Scientist: The target is a DUF6036 domain-containing protein from Bacillota: MLEYESTIISPKYKERAIKLNKFRYLNVYLLSPEDIIVSKIIRLEQKDIEDIDELIEIADKELINQIIDEVLLRDDLYESKKNQFIKRLPQFKERYYV

The starting antibody Fv, numbered sequentially along each chain, is: VH: EVQLQESGPGLAKPSQTLSLTCSVTGSSITSGYWNWIRKFPGNKLEYMGYINYSGSTLYNPSLKSQISITRDTSKNHYYLQLNSVTTEDTATYYCARAFSSFQGLGVWGTGTTVTVSS VL: DIVLTQSPASLPVSLGQRATISCRASKSLSKSGSYHMHWYQQKPGQPPKPLIYLLFLLASGVPARFSGSGSGTDFTLNIHPVEEEDAATYYCQHVSEYGSTFGGGTKLEIK

In silico complex, binder last:
Amino acid sequence: MLEYESTIISPKYKERAIKLNKFRYLNVYLLSPEDIIVSKIIRLEQKDIEDIDELIEIADKELINQIIDEVLLRDDLYESKKNQFIKRLPQFKERYYV
Amino acid sequence: EVQLQESGPGLAKPSQTLSLTCSVTGSSITSGYWNWIRKFPGNKLEYMGYINYSGSTLYNPSLKSQISITRDTSKNHYYLQLNSVTTEDTATYYCARAFSSFQGLGVWGTGTTVTVSS
Amino acid sequence: DIVLTQSPASLPVSLGQRATISCRASKSLSKSGSYHMHWYQQKPGQPPKPLIYLLFLLASGVPARFSGSGSGTDFTLNIHPVEEEDAATYYCQHVSEYGSTFGGGTKLEIK
Repeated sequence: MLEYESTIISPKYKERAIKLNKFRYLNVYLLSPEDIIVSKIIRLEQKDIEDIDELIEIADKELINQIIDEVLLRDDLYESKKNQFIKRLPQFKERYYV
Repeated sequence: EVQLQESGPGLAKPSQTLSLTCSVTGSSITSGYWNWIRKFPGNKLEYMGYINYSGSTLYNPSLKSQISITRDTSKNHYYLQLNSVTTEDTATYYCARAFSSFQGLGVWGTGTTVTVSS
Repeated sequence: DIVLTQSPASLPVSLGQRATISCRASKSLSKSGSYHMHWYQQKPGQPPKPLIYLLFLLASGVPARFSGSGSGTDFTLNIHPVEEEDAATYYCQHVSEYGSTFGGGTKLEIK
């Protein structure tokens, strides 16, 4: 149960996510590898880098850039959060050639 | 390192079709967004359009009736075709890469100058 | 659809001073739209070089004396202190889902 406004993810994450149907009264989703990768960009600490390193092998880099654009187009993020996300992009893109 | 190089005729006559090539090294054109921009003698820049990683295009509305952007992924080239040129199409033509349609133009070619005159 | 008007067209400035270049949008950009302003530097005989991405992010190799800011209709590029190598023409660019447009350019000259 994630509050979309409190998480730096694309508003379209459900279009790519796998819904888990074994939970009654809960809607549980597994994010796509690409959505998970983008969600880690704002922090981009050692744990995030280790997770991204594993996921990048199965990820579509063009979809990663599309998801980055979807995050940049959100109007509901606080300026400080959007600015922090943007400041992490050079390091992320350099390391993963995205 | 990604590098882009334009090539073209240098001269064209009014009413002809202008054809330019962008040769790309250091990255596959099946990744990213591949743009054309031109600079007029008065130093104004005009964005012309792109072809992206999937072959989808976007064109400047003012050029829509004249412009075509295509690619050859086996050669890693993309192309600009501008129909029915006039002397007002005299410009330096640049190719450039972006990672997406919303991100900036990170790598530019050196430019090729085309003069359209009788 | 958006027209970008840069001012001044020509900007003479002394070494060590501040240069301020304006880019004004013909319509007020949304909160998110204001981030899709980019800046380029072009020296004679060279292609444009990326300078600033996404309103404020310095491109690789660009010194900290460059900065970008703005929102809505009013965007600025600041250079402080101005150095000899900064003599160039500067362009703003806005990108939307419908395409891209450039400002008319500002030529920075060292007095």

Colleague: All structures and binding changes here come from a prediction model, not from measurement.

Scientist: The first round pairs VH F102->I in CDR-H3 with VL L54->E in CDR-L2. What happens?

Colleague: F102 rests against target D69 and L73, and L54 against target L72 and I86. The pair brings a large predicted loss, with no reliable pose. A charge between hydrophobic side chains may be costly, but either change could be responsible.

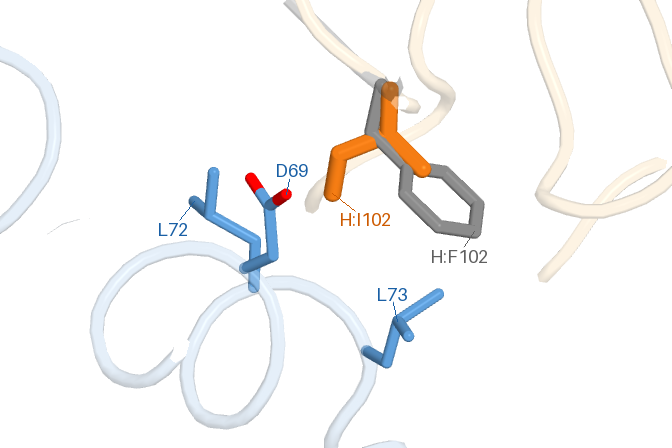
VH F102->I on the parent's pose near target D69, L72 and L73, with the old side chain gray, the new orange and the target blue. In every panel, a dashed line is a polar contact in that particular model; a bond that most other predictions lack is treated as absent in the text.

Scientist: What about VH F99->H with VL L57->F?

Colleague: F99, in CDR-H3, touches target V98, while L57, in CDR-L2, meets target I86 and P90. This variant is predicted to bind far more weakly. Its placement is uncertain, so contacts cannot explain why.

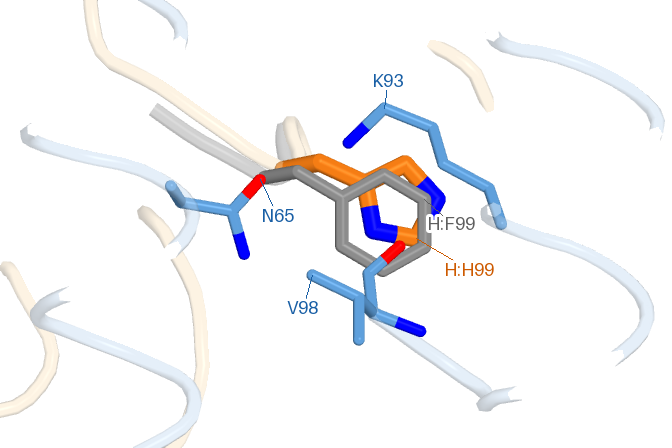
VH F99->H on the parent's pose, with target N65, K93 and V98.

Scientist: And VH F99->W alone?

Colleague: That enlarges the ring against target V98. Predicted binding is essentially unchanged, so we keep the starting design. Tryptophan makes the same contact, apparently gaining nothing from its size.

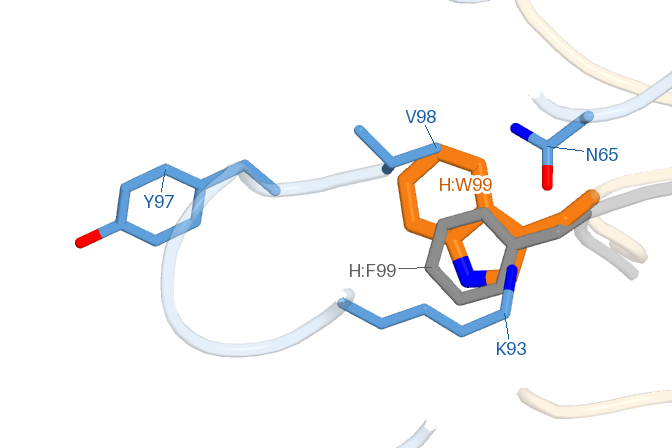
VH F99->W beside target K93, Y97 and V98.

Scientist: Next is VH F102->L with VL L57->N.

Colleague: F102 lies on target D69 and L73, and L57 on target I86 and P90. The variant outperforms in silico and becomes the parent. Both new residues keep those contacts, N57 adds a hydrogen bond to the target I86 backbone, and VL E97 now reaches target L73. The added contacts may help, though neither change can be credited separately.

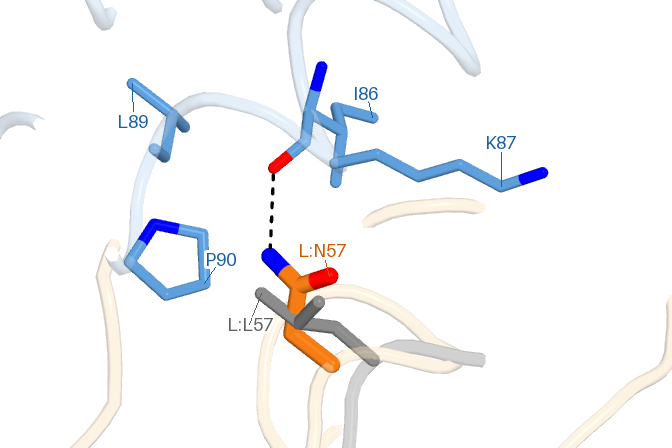
VL L57->N beside target I86, K87, L89 and P90.

Scientist: On that parent, how does VH F99->W do with VL S96->T?

Colleague: F99 touches target V98, whereas S96, in CDR-L3, has no lasting contact. The pair is computed to be neutral. W99 adds a hydrogen bond to the target V98 backbone without evident benefit, and T96 stays off the target.

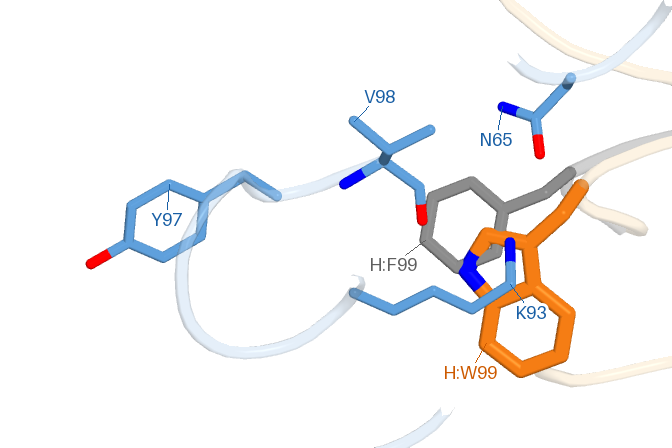
VH F99->W with target N65, Y97 and V98.

Scientist: Suppose VH F99->W comes with VH Q103->E.

Colleague: Besides the F99 contact with target V98, this involves CDR-H3's Q103, which hydrogen bonds to target N65, D69 and K93. Predicted binding is sharply reduced. E103 forms a salt bridge with target K93 but sits near the negative D69, despite new bonds from VH S101 to that aspartate. Since W99 is tolerated elsewhere, the likely cause is repulsion and the loss of glutamine's hydrogen-bond donor.

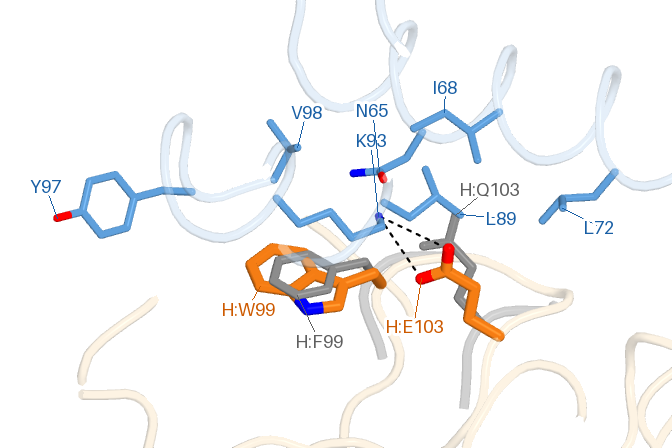
VH Q103->E and F99->W with target N65, K93 and V98.

Scientist: What do VL S32->I and VL L54->Y do?

Colleague: S32, in CDR-L1, hydrogen bonds to target D75 and the L73 backbone, and L54 contacts target L72 and I86. The combination is computed to be strongly unfavorable. I32 lies against target L73, R74 and D75 without those bonds, while Y54 additionally reaches target L89. VL Y35 gains a bond to target E79, but VL K31 loses its bond to the target L77 backbone and VL H36 leaves target L72. Disrupted CDR-L1 bonding is a plausible cause, though tyrosine's bulk may contribute.

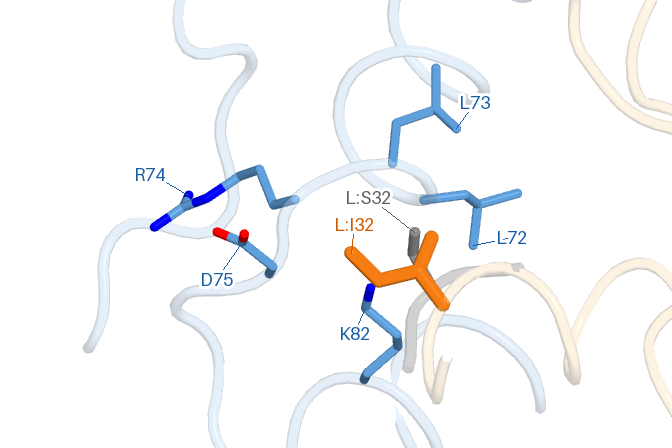
VL S32->I beside target L73, R74 and D75.

Scientist: How about VH F99->W with VH S101->G?

Colleague: F99 sits on target V98, and its CDR-H3 neighbor S101 only grazes target D69. Predicted binding stays about level. W99 keeps its contact, and the backbones of G101 and VH L102 bond to target D69, suggesting the serine side chain is dispensable.

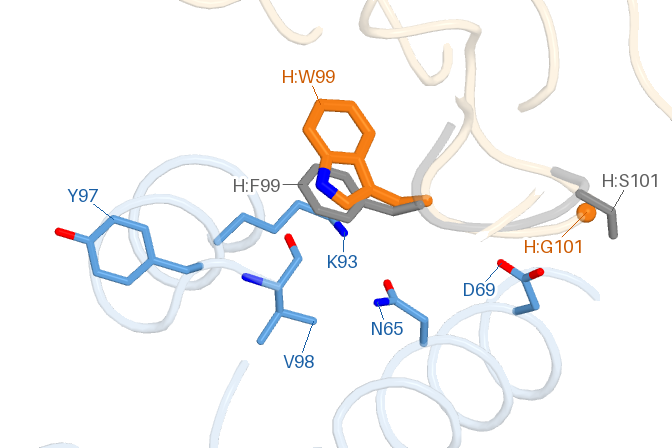
VH F99->W and S101->G with target D69 and V98.

Scientist: And VH F99->L with VH S100->I?

Colleague: These replace the ring on target V98 and a CDR-H3 serine that hydrogen bonds to target D69. The variant badly underperforms in silico, with no dependable pose. Isoleucine has no hydroxyl to offer the aspartate, which may matter, as may losing the ring.

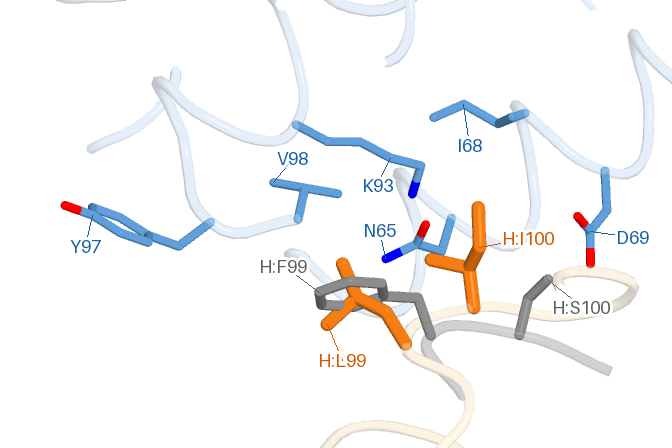
VH S100->I and F99->L on the parent's pose, with target D69 and V98.

Scientist: What does VL Y98->D do?

Colleague: This CDR-L3 tyrosine has no persistent target contact. There is no appreciable predicted change, probably because aspartate also stays clear of the target.

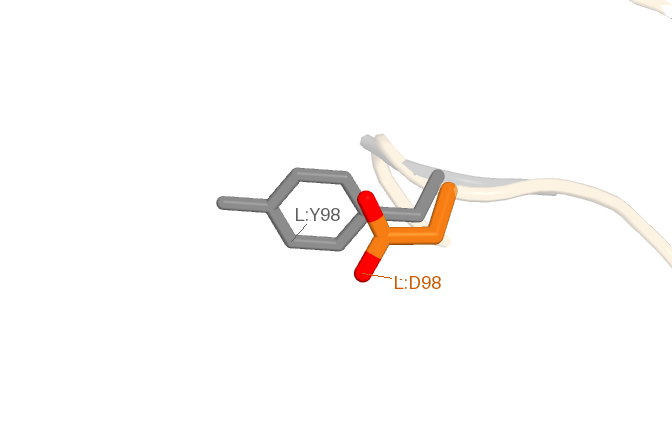
VL Y98->D, with no target residue close enough to draw.

Scientist: Then consider VL Y53->F with VL E97->S.

Colleague: Y53, in the framework, brushes target L89 and P90, and E97, in CDR-L3, lies against target L73. The result is a large predicted loss and no trustworthy pose. Such modest contacts do not readily explain it.

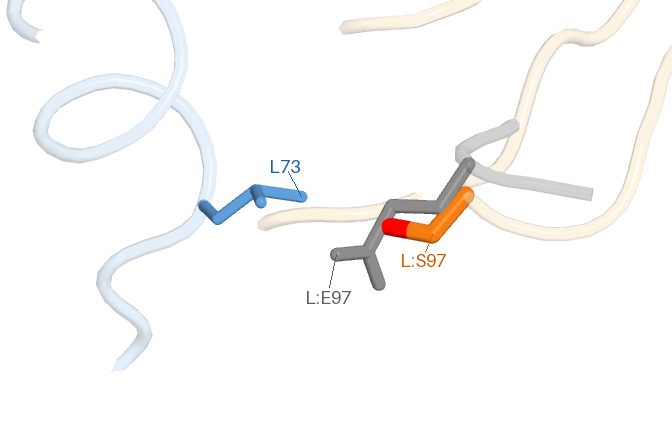
VL E97->S with target L73.

Scientist: What about VL H36->L?

Colleague: H36, in CDR-L1, rests on target L72. The variant is predicted to bind more tightly and becomes the parent. L36 only skims target L72 and L73, so added contact is not the explanation. A nonpolar side chain may simply suit those leucines better than histidine does.

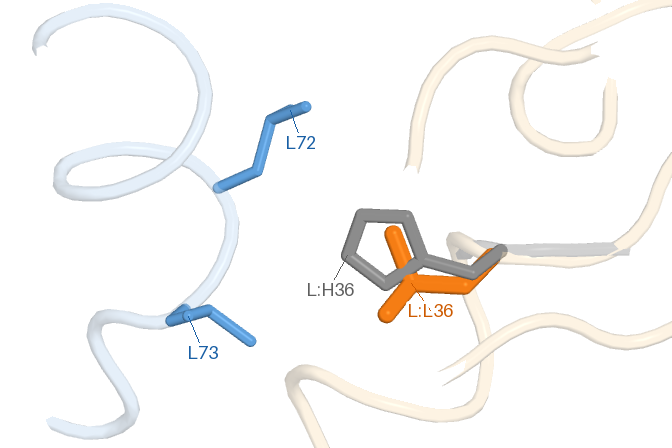
VL H36->L beside target L72 and L73.

Scientist: From there, VH S31->T?

Colleague: S31, in CDR-H1, makes only slight contact with target E62 in this parent. Predicted binding is about the same. Threonine's contact is equally slight, so its extra methyl probably has little to engage.

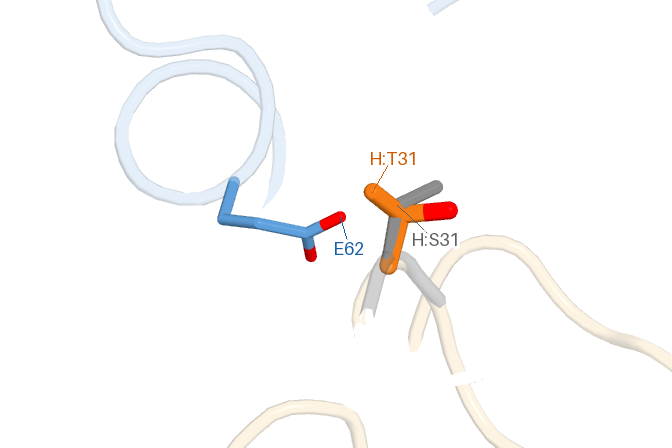
VH S31->T near target E62.

Scientist: How do VL L36->Y and VL F56->S fare?

Colleague: L36 skims target L72 and L73, while F56, in CDR-L2, covers target N83, I86 and K87. Together they are computed to be highly unfavorable, and the pose is unresolved. Serine may give up too much packing, or tyrosine may crowd position 36.

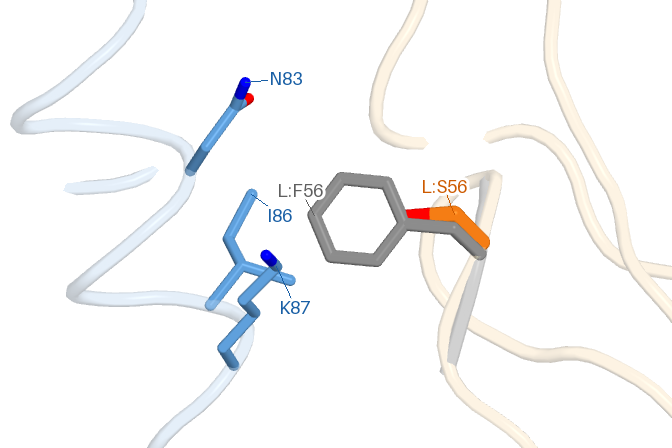
VL F56->S on the parent's pose, with target N83, I86 and K87.

Scientist: And VH L102->K with VL Y35->D?

Colleague: L102 contacts target D69 and L73. Y35, in CDR-L1, lies along target K82, N83 and I86 and hydrogen bonds to N83. Predicted binding falls steeply, leaving no credible pose. Although each new charge could have an opposite charge nearby, that may not repay the lost nonpolar packing.

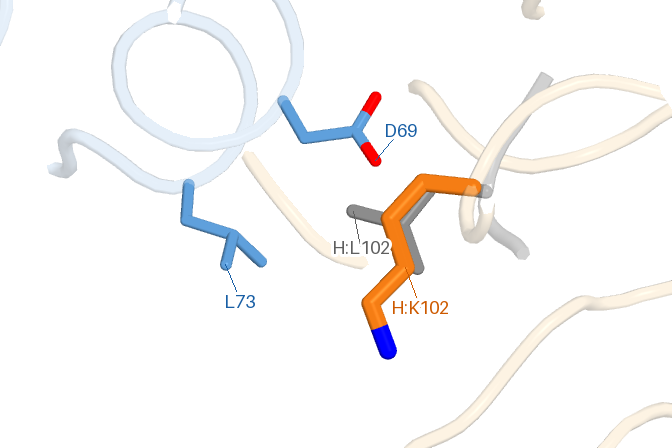
VH L102->K on the parent's pose, with target D69 and L73.

Scientist: What happens with VH S31->R and VH F99->Y?

Colleague: S31 grazes target E62, and F99 touches target V98. The variant performs like the parent in silico. R31 forms no salt bridge and remains marginal, while Y99 keeps the contact, apparently as another acceptable ring.

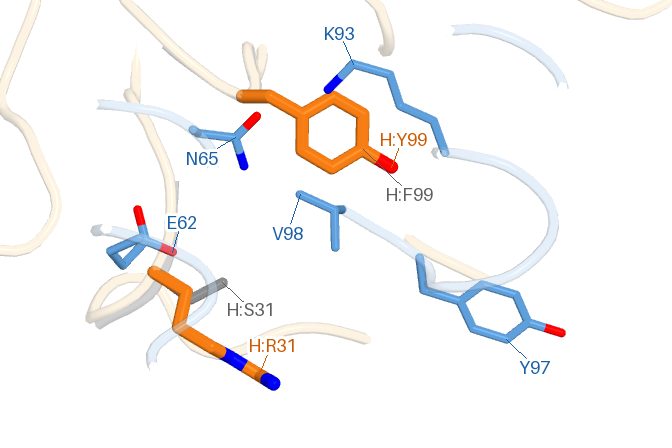
VH F99->Y and S31->R with target E62 and V98.

Scientist: And VH F99->I with VL L54->K?

Colleague: F99 meets target V98, and L54 meets target L72 and I86. The pair is predicted to bind much more weakly, without a settled pose. A charge at VL 54 may again suit its hydrophobic neighbors poorly, but the missing ring could also matter.

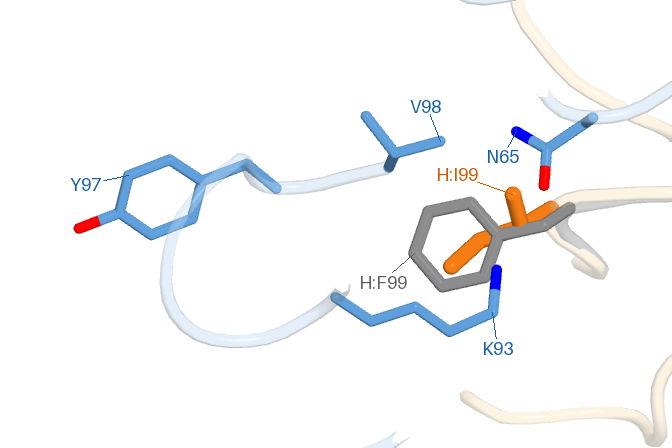
VH F99->I on the parent's pose, with target Y97 and V98.

Scientist: Which design comes out best overall?

Colleague: The one carrying VH F102->L, VL L57->N and VL H36->L. It has a confidently modelled interface and a large predicted gain over the start: VH: EVQLQESGPGLAKPSQTLSLTCSVTGSSITSGYWNWIRKFPGNKLEYMGYINYSGSTLYNPSLKSQISITRDTSKNHYYLQLNSVTTEDTATYYCARAFSSLQGLGVWGTGTTVTVSS VL: DIVLTQSPASLPVSLGQRATISCRASKSLSKSGSYLMHWYQQKPGQPPKPLIYLLFNLASGVPARFSGSGSGTDFTLNIHPVEEEDAATYYCQHVSEYGSTFGGGTKLEIK

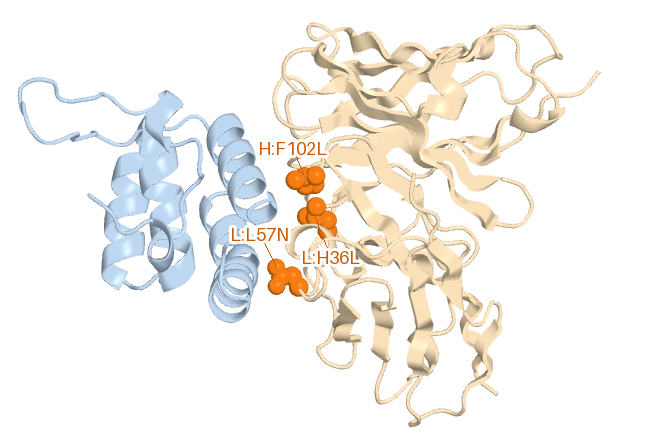
The final complex, with the target pale blue, the binder pale orange and the changed side chains as orange spheres.

Scientist: So what does this target want from a binder?

Colleague: The predictions favor nonpolar packing around target L72, L73 and I86, supplied by leucines at VH 102 and VL 54 and rings at VL 35 and 56, with leucine preferred over histidine at VL 36. They also favor neutral hydrogen-bonding side chains: VH S100 and Q103 at target D69, VL S32 at target D75, and VL N57 at the target I86 backbone. Against target V98, VH 99 accepts phenylalanine, tryptophan or tyrosine, while VH 31 and VL 98 look permissive.

Avoid a negative charge at VH 103, charges at the packing positions, and hydrophobic replacements for the bonding serines, and keep VL Y53 and E97. These cautions all rest on paired changes, so each residue's share remains an inference.